# Design review: an 81-residue minibinder against a Sphingomonas cytoplasmic protein

The target was a cytoplasmic protein from an unclassified Sphingomonas, and the binder was a helical minibinder of 81 residues.

Target sequence: MSDGTPRAWTVADLAAALSTPDLADTLTAESVGPVDPVLHVRMHHHGDLAIFVSCSGEQIVVSTLLWPVDEQPDADAFNRFLLKAQKLVPLSNFAITEIDGRDYYELIGELSIESSLRLILLELTVLADNALSAAADLRAEFAA

Starting binder sequence: MRRKTREEYREELRAARAAVEEDPGALDDYIALLRQYRVDLYRSILDQPDLAAAWEEFRRQWAEDGLSLREFIRLFRRRQR

Predicted complex (target, then binder):
């Protein structure tokens, strides 16, 4: 008896699992990077939003970029608001990440490395929905 | 310990929202109730065979009974005075 136990995912395993014909209309996934690869997912129903997926230790981390911190008016107050507001955002948290010396707001989700594929697909959809809502609701409203 | 029904949540959320309208200081209690509702709603998704359909129903119920991020920022600004 062995078949109910989740496997620990790798980026290669996810790329293969997400590249089936059944999912092609929903998303594409490809492995990127020469060392410590990352999965690049495009969510077709969300304007081809880019989500990056990594497998690190005991976690799968999914991430999408929102907008640069230096473009946010009143960033200190906005950051405090984000820390309070993320309680209302399911399966996603706001973060700041640095890329090439520039800080970006980021939305992330974290799953166990042993999560089922169905939960991983749910997380990708939820993150994409949340990212579009954040851009629509927060960037415009707080800038005003 | 038994989870609240949707109808129990709707009644409590309506009362908590009204309290915020009278006193912005009540916002933290309203947010705590909303978070509890969202957690219970999410747990119901995990039992469903069709996760995509369950997520769409979650979004519909949240739109009816919850609080959008747009509305939250407006309530948050009111309390900060």
């Amino acid at each position: 008896m062995s078949d109910g136990t989740p496997r620990a995912w790798t980026v290669a395993d996810l790329a293969a699992a997400l590249s089936t014909p059944d999912l092609a209309d929903t998303l594409t996934a490809e492995s990127v990077g020469p060392v410590d690869p990352v999965l690049h997912v495009r969510m077709h129903h969300h304007g081809d939003l880019a989500i990056f997926v990594s497998c690190s230790g005991e976690q799968i981390v999914v991430s999408t970029l929102l907008w640069p911190v230096d473009e946010q008016p009143d960033a200190d107050a906005f950051n405090r608001f984000l820390l309070k507001a993320q309680k209302l955002v399911p399966l996603s948290n706001f973060a700041i990440t640095e890329i090439d010396g520039r800080d970006y707001y980021e939305l992330i989700g974290e799953l166990s490395i042993e999560s089922s594929l169905r939960l991983i697909l749910l997380e990708l959809t939820v993150l994409a929905d949340n990212a579009l809502s954040a851009a629509a609701d927060l960037r415009a409203e707080f800038a005003a | 310990m038994r989870r609240k029904t949707r109808e129990e949540y709707r009644e409590e959320l309506r009362a908590a929202r009204a309290a915020v309208e009278e006193d912005p200081g009540a916002l933290d209690d309203y947010i705590a109730l909303l978070r509890q509702y969202r957690v219970d709603l999410y747990r119901s998704i995990l039992d469903q065979p069709d996760l995509a359909a369950a997520w769409e129903e979650f979004r519909r119920q949240w739109a009816e009974d919850g609080l959008s991020l747009r509305e939250f920022i407006r309530l948050f600004r009111r309390r900060q005075r």

The site on the target was mostly helical, with one loop crossing it. Target Phe81, Leu88, Val89, Pro90, Leu91, Leu122, Val126, Leu138 and Phe142 gave it a greasy character. Around them lay acidic residues (Asp129, Asp137, Glu141) and basic ones (Lys84, Lys87). The binder faced this surface with its helices 2, 3 and 4. The model did not settle on a reliable placement for the starting design, so its contacts could not be read. Structures and binding effects here were all computed, and none has been tested at the bench.

Mutant 1. Lysine in place of Arg35 on binder helix 2, lysine in place of Arg59 on helix 3 and isoleucine in place of Leu67 in a loop were made together. By the score the mutant was level with the starting design, which stayed the current lead. Neither version had a dependable placement, so no contacts could be compared. The mutations kept charge and greasy character much as they were, which may be why little changed.

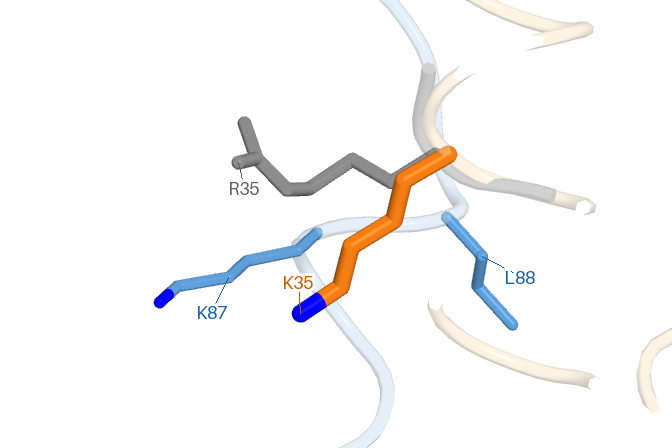
Arg35 to lysine on the binder, with target Lys87 and Leu88; the old side chain is gray, the new one orange and the target's residues blue. Only one of the repeated predictions is pictured each time, with dashes for its possible hydrogen bonds; the text counts only contacts that most of the models share.

Mutant 2. Histidine in place of Arg35 was the only mutation. The mutant was superior by the score and became the current lead. The model now placed the binder well enough to show His35 resting against target Lys87. A plausible reason is that histidine's ring could lie beside the lysine while carrying less positive charge than arginine.

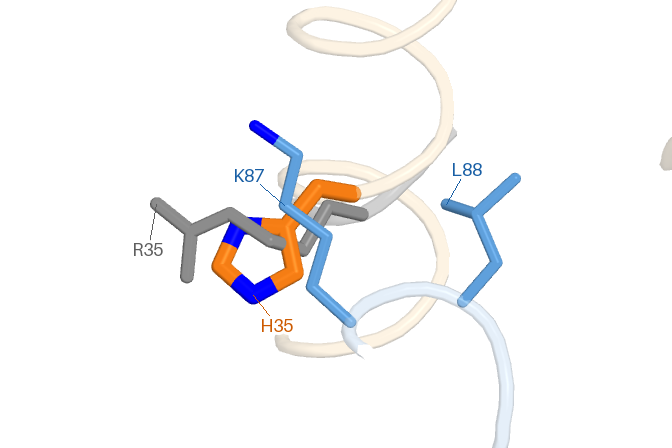
Arg35 to histidine on the binder, with target Lys87 and Leu88.

Mutant 3. Asparagine in place of His35 was tested alone. It was inferior by the score, and the lead kept its histidine. The contact between His35 and target Lys87 could no longer be seen, because the placement became unreliable. Asparagine is small and has no ring, so it probably offered the lysine less surface.

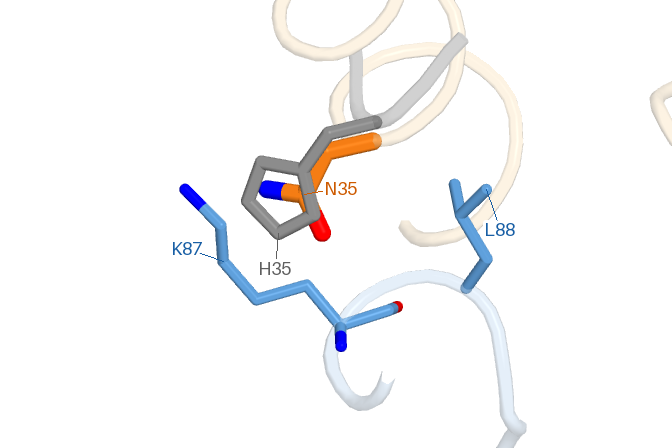
His35 to asparagine on the binder, with target Lys87 and Leu88.

Mutant 4. Asparagine in place of Arg77, on binder helix 4, left the predicted ranking unchanged, and the lead stood. Both side chains lay against target Phe142. Nearby, binder Ile73 picked up target Phe78 and binder Phe76 picked up target Phe142. Asparagine is shorter and uncharged but still polar, which may have been enough here.

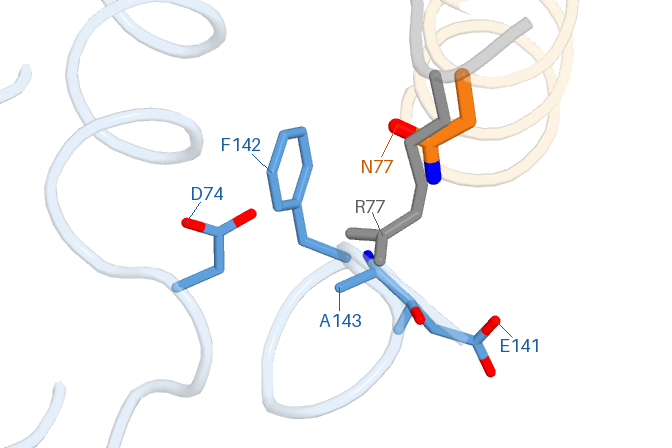
Arg77 to asparagine on the binder, with target Asp74, Glu141, Phe142 and Ala143.

Mutant 5. Isoleucine in place of Leu69, on binder helix 4, made the modelled interface deteriorate, and the lead was kept. Leu69 had touched target Val89 and Leu138; Ile69 held only Leu138. Next door, binder Arg70 lost its salt bridge to target Asp137 and its hydrogen bond to the backbone of target Ala136. The two residues are equally greasy, so the difference in side-chain shape was the likelier cause.

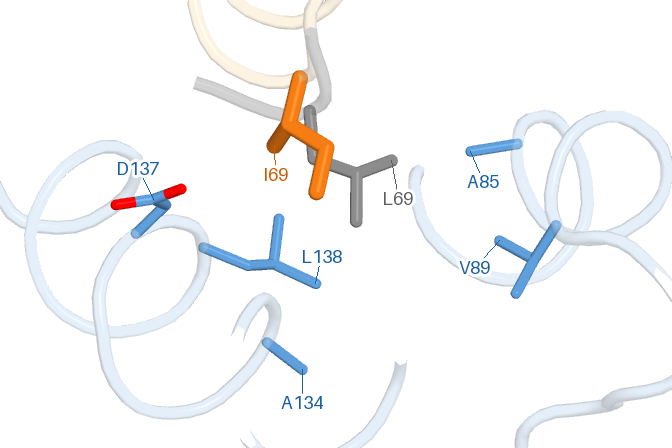
Leu69 to isoleucine on the binder, with target Ala85, Val89, Ala134, Asp137 and Leu138.

Mutant 6. Arginine in place of His35, valine in place of Arg59 and isoleucine in place of Arg74 were combined. The mutant was inferior by the score and was not carried forward. In the lead, His35 met target Lys87, while Arg59 and Arg74 formed salt bridges with target Asp129 and Glu141. The mutant had no reliable placement. Valine and isoleucine cannot pair with acids, a likely part of the loss, but the mutations were not separated.

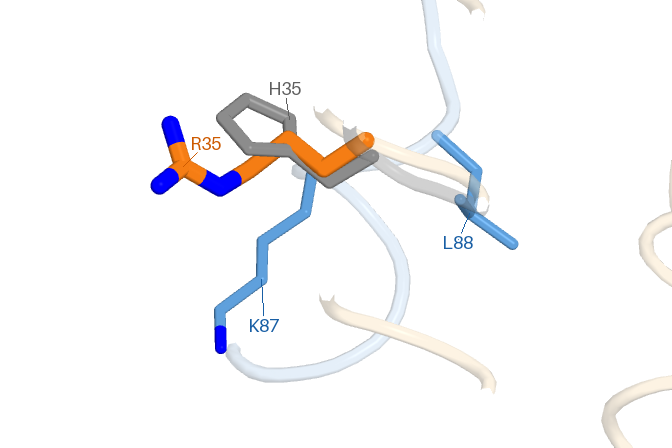
His35 to arginine on the binder, with target Lys87 and Leu88.

Mutant 7. Glutamine in place of His35, methionine in place of Phe72 and leucine in place of Phe76 were made together, the last two on helix 4. The modelled interface deteriorated, and the lead was unchanged. Phe72 had lain against target Phe81, Ala85 and Leu88, and Phe76 against target Phe81. No trustworthy contacts remained. Losing three rings at once may have cost the greasy patch its grip, though no single mutation can be blamed.

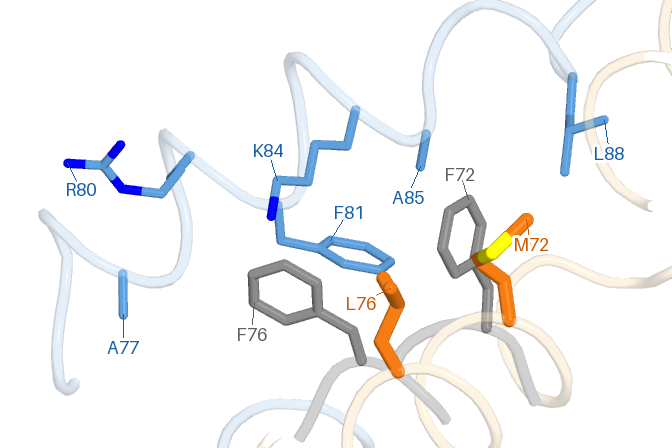
Phe72 to methionine and Phe76 to leucine on the binder, with target Ala77, Arg80, Phe81, Lys84, Ala85 and Leu88.

Mutant 8. Threonine in place of Asp28, isoleucine in place of Leu51 and tyrosine in place of Leu69 sat on helices 2, 3 and 4. Together they were inferior by the score, and the lead stayed. Position 28 had no lasting contact either way, and position 51 kept target Arg118 and Leu122. Tyr69 exchanged target Val89 for Ser133, and Arg70 again lost its links to target Ala136 and Asp137. Tyrosine's bulk may have fitted poorly, but the mutations came as a set.

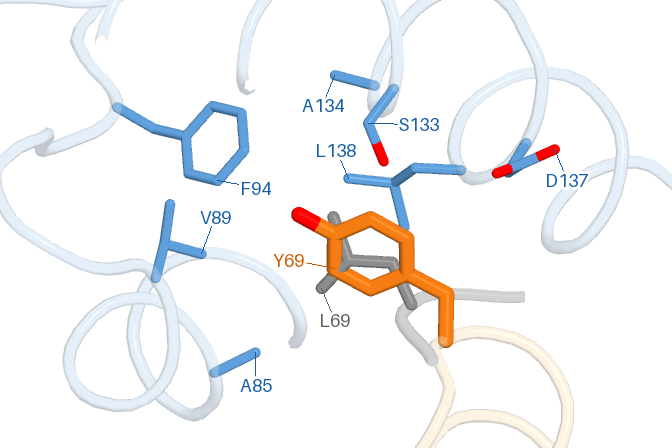
Leu69 to tyrosine on the binder, with target Ala85, Val89, Phe94, Ser133, Ala134, Asp137 and Leu138.

Mutant 9. Histidine in place of Phe76 was made alone. By the score it was inferior, so Phe76 remained in the lead. The histidine kept target Phe81 and added target Lys84. Binder Leu69 gained target Ala134 and Asp137, while Arg70 exchanged its side-chain hydrogen bond to the backbone of Ala136 for a backbone one to Asp137. The contact count did not explain the drop; histidine's greater polarity beside Phe81 is one possible reason.

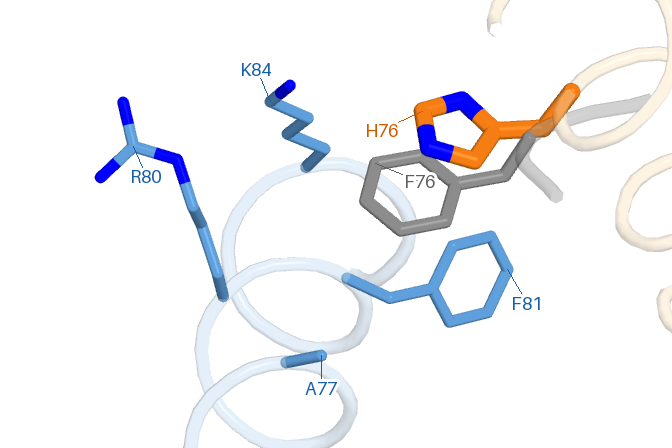
Phe76 to histidine on the binder, with target Ala77, Arg80, Phe81 and Lys84.

Mutant 10. Asparagine in place of Trp55, on binder helix 3, caused the modelled interface to deteriorate, and the lead kept its tryptophan. Trp55 had covered target Pro90, Leu122 and Val126 and hydrogen-bonded to target Asp129. With asparagine the placement was no longer reliable. A small polar side chain could hardly replace that broad greasy surface, the likely reason for the loss.

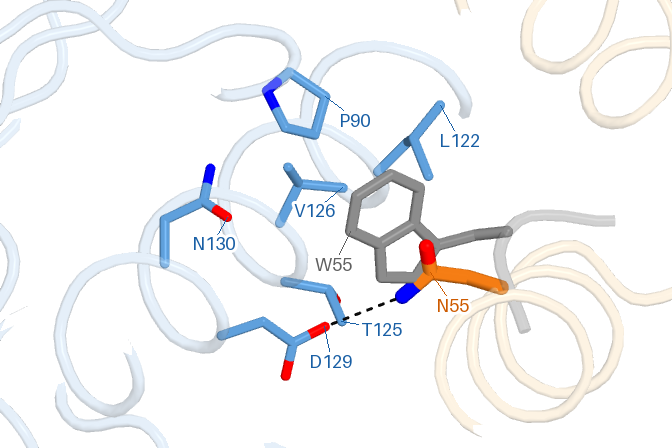
Trp55 to asparagine on the binder, with target Pro90, Leu122, Thr125, Val126, Asp129 and Asn130.

Mutant 11. Phenylalanine in place of Ser68, proline in place of Leu69 and alanine in place of Arg77 were introduced together. The mutant was far inferior by the score and was dropped. Ser68 had only grazed target Asp137, whereas Leu69 had held target Val89 and Leu138, and Arg77 target Phe142. The placement was lost. Proline tends to disrupt helices, a plausible contributor, but the shares of the three remain unknown.

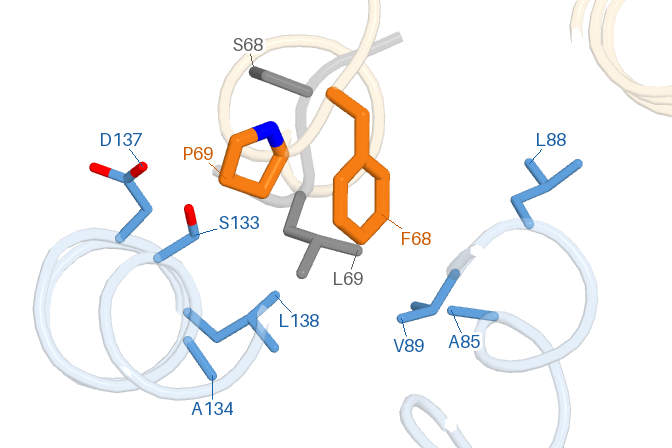
Leu69 to proline and Ser68 to phenylalanine on the binder, with target Ala85, Leu88, Val89, Ser133, Ala134, Asp137 and Leu138.

Mutant 12. Methionine in place of Arg77 was the sole mutation. The modelled interface deteriorated severely, and Arg77 stayed in the lead. Its contact with target Phe142 vanished along with any reliable placement. Asparagine had been tolerated here, so a polar side chain may matter more than a greasy one, though the contacts did not explain so large a fall.

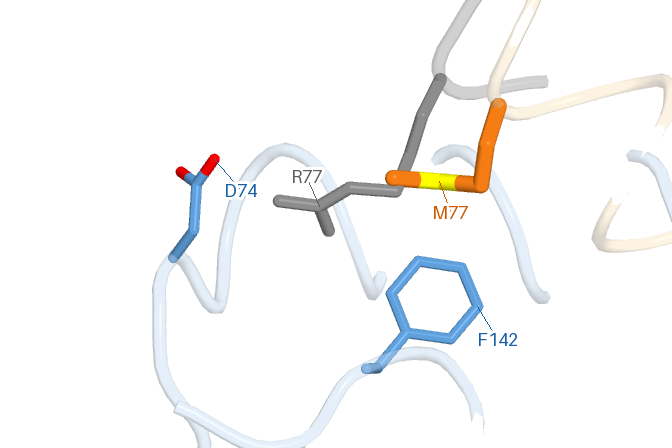
Arg77 to methionine on the binder, with target Asp74 and Phe142.

Mutant 13. Alanine in place of Arg38, tyrosine in place of Phe76 and glutamate in place of Arg79 were combined. The score showed no real difference, and the lead was retained. Arg38 had touched target Leu88 and Pro90 and hydrogen-bonded to the backbone of Lys87; Ala38 did none of this. Tyr76 kept target Phe81 and added Lys84, and position 79 was idle throughout. Leu69 and Arg70 gained contacts with target Ala134 and Asp137. Gains may have offset losses, but the set cannot be divided.

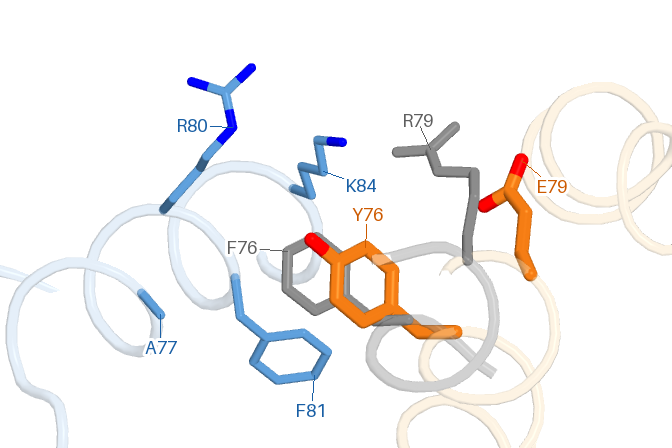
Phe76 to tyrosine and Arg79 to glutamate on the binder, with target Ala77, Arg80, Phe81 and Lys84.

Mutant 14. Tryptophan in place of Arg38, valine in place of Arg59 and tyrosine in place of Arg79 were made together. They were inferior by the score, and the lead did not change. The binder shifted to a different placement, where Val59 met target Leu91 and Leu119 instead of pairing with Asp129. Trp38 and Tyr79 found no lasting partner. Removing positive charge near the target's acids may have contributed, but the shift blurred any closer comparison.

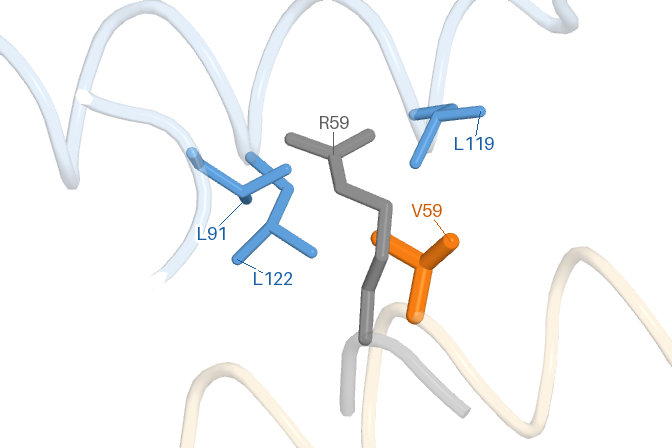
Arg59 to valine on the binder, with the old binder laid onto the new pose and target Leu91, Leu119 and Leu122.

Mutant 15. Glutamine in place of Ala52, on binder helix 3, was tested alone. By the score it was far superior, and it became the current lead. Ala52 had no lasting contact, while Gln52 touched target Thr125 and hydrogen-bonded to it. The likely reason is that a longer, polar side chain could meet a polar neighbour that alanine left unused.

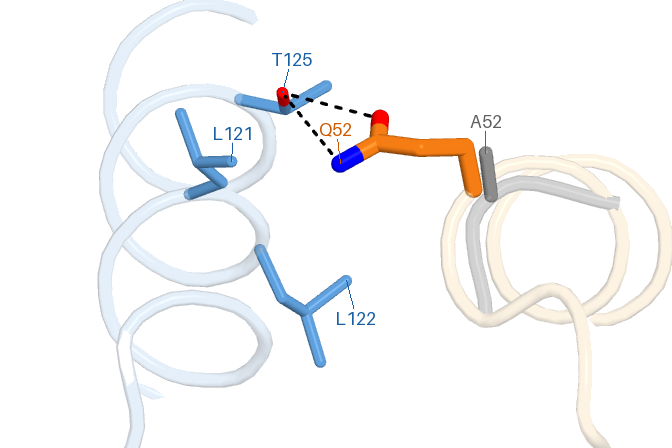
Ala52 to glutamine on the binder, with target Leu121, Leu122 and Thr125.

Mutant 16. Valine in place of Ile73, on binder helix 4, ranked on a par with the lead, which was kept. Ile73 had touched target Phe81, Leu138, Glu141 and Phe142; Val73 gave up only Leu138. Valine is slightly smaller but just as greasy, which fits the small effect.

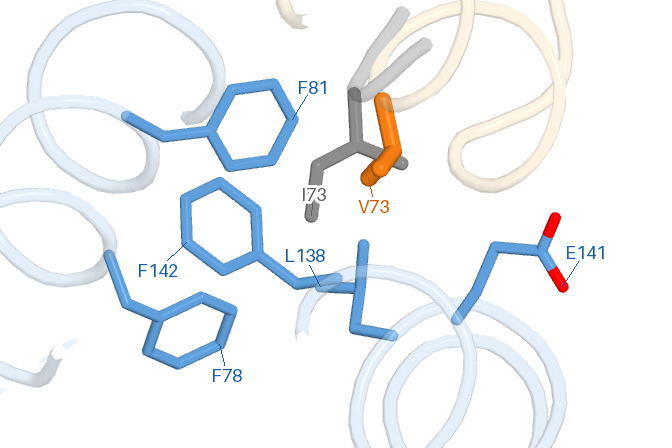
Ile73 to valine on the binder, with target Phe78, Phe81, Leu138, Glu141 and Phe142.

Mutant 17. Tyrosine in place of Trp55 was made alone. The modelled interface deteriorated badly, and the tryptophan was retained. Tyr55 kept target Leu122, Val126 and the hydrogen bond to Asp129, and added Thr125, but it lost Pro90. Binder Gln52 also stopped resting against Thr125. Tyrosine's smaller ring may have covered too little, yet the contacts alone did not account for the size of the loss.

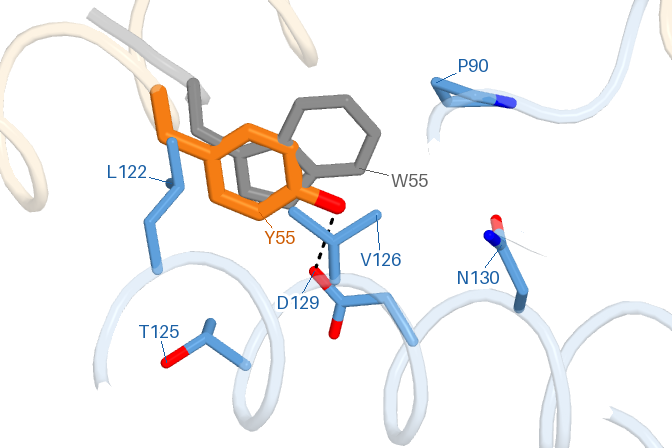
Trp55 to tyrosine on the binder, with target Pro90, Leu122, Thr125, Val126, Asp129 and Asn130.

Mutant 18. Alanine in place of Leu34, lysine in place of Arg38 and alanine in place of Ile73 were combined. The mutant was superior by the score and became the current lead. Ala34 only grazed target Leu88, which Leu34 had covered. Lys38 preserved every contact of Arg38, as its matching charge would suggest. Ala73 kept target Phe81 and Phe142 but lost Leu138 and Glu141, while binder Phe76 gained Arg80. The contacts did not explain the gain, nor show which mutation brought it.

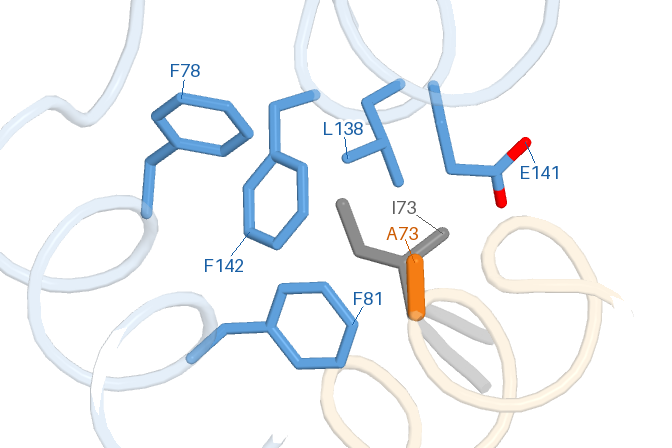
Ile73 to alanine on the binder, with target Phe78, Phe81, Leu138, Glu141 and Phe142.

Mutant 19. Lysine in place of Arg59, isoleucine in place of Phe72 and alanine in place of Phe76 were made together. The result was inferior by the score, and the lead stood. Lys59 preserved the salt bridge to target Asp129, and Ile72 still met target Phe81 and Leu88. Ala76 held only Phe81, where Phe76 had also touched Ala77, Arg80 and Lys84. That lost surface was the clearest change, though the three were not tested apart.

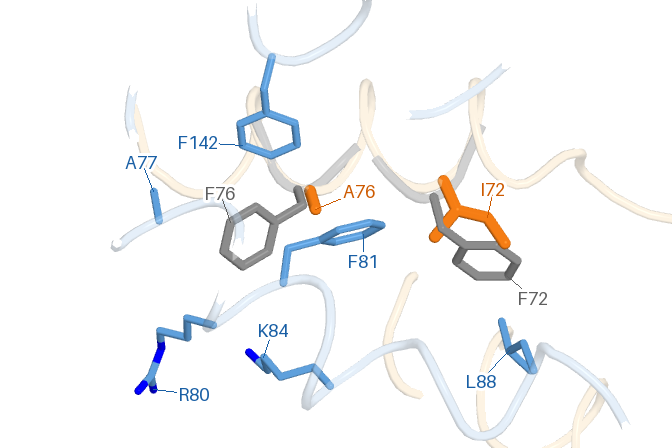
Phe76 to alanine and Phe72 to isoleucine on the binder, with target Ala77, Arg80, Phe81, Lys84, Leu88 and Phe142.

The best design overall was mutant 18, which carried Ala34, His35, Lys38, Gln52 and Ala73. It was far superior to the starting design by the score, and its modelled interface was confident.

Final binder sequence: MRRKTREEYREELRAARAAVEEDPGALDDYIALAHQYKVDLYRSILDQPDLQAAWEEFRRQWAEDGLSLREFARLFRRRQR

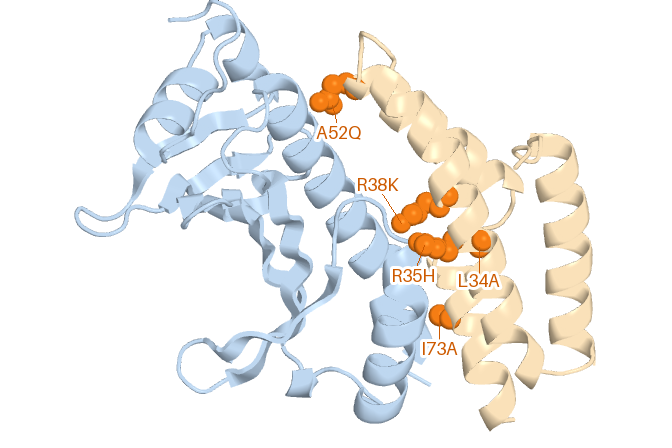
The whole final complex, with the target pale blue, the binder pale orange and the side chains that differ from the start shown as orange spheres.

What this target wanted, as far as the predictions went, was a greasy core ringed by well-matched polar contacts. On binder helix 3, they favored tryptophan at position 55, against target Pro90, Leu122 and Val126; neither asparagine nor tyrosine replaced it. Glutamine at 52, reaching target Thr125, was the clearest single gain.

On helix 4, leucine suited position 69 better than isoleucine, and the sets containing tyrosine or proline there also fell. Phenylalanine at 76 outranked histidine; tyrosine appeared in a set that held level, so an aromatic ring of low polarity seemed the safer choice. Phenylalanine at 72 stayed in the best design, but its replacements were tested only in company. Position 73 accepted valine, and alanine within a successful set, so bulk there seemed unnecessary. At 77, arginine or asparagine was preferable to methionine.

On helix 2, histidine at 35 was favored beside target Lys87, over asparagine when tested alone and over arginine from the start. Lysine at 38 kept the contacts of arginine, but its own effect was never isolated.

Positive side chains at 59, 70 and 74 faced target Asp129, Asp137 and Glu141. Keeping those pairs was the cautious choice, since both sets with valine at 59 fell, though neither proved that position's role alone. The predictions gave most reason to avoid shrinking Trp55, reshaping Leu69 or putting methionine at 77.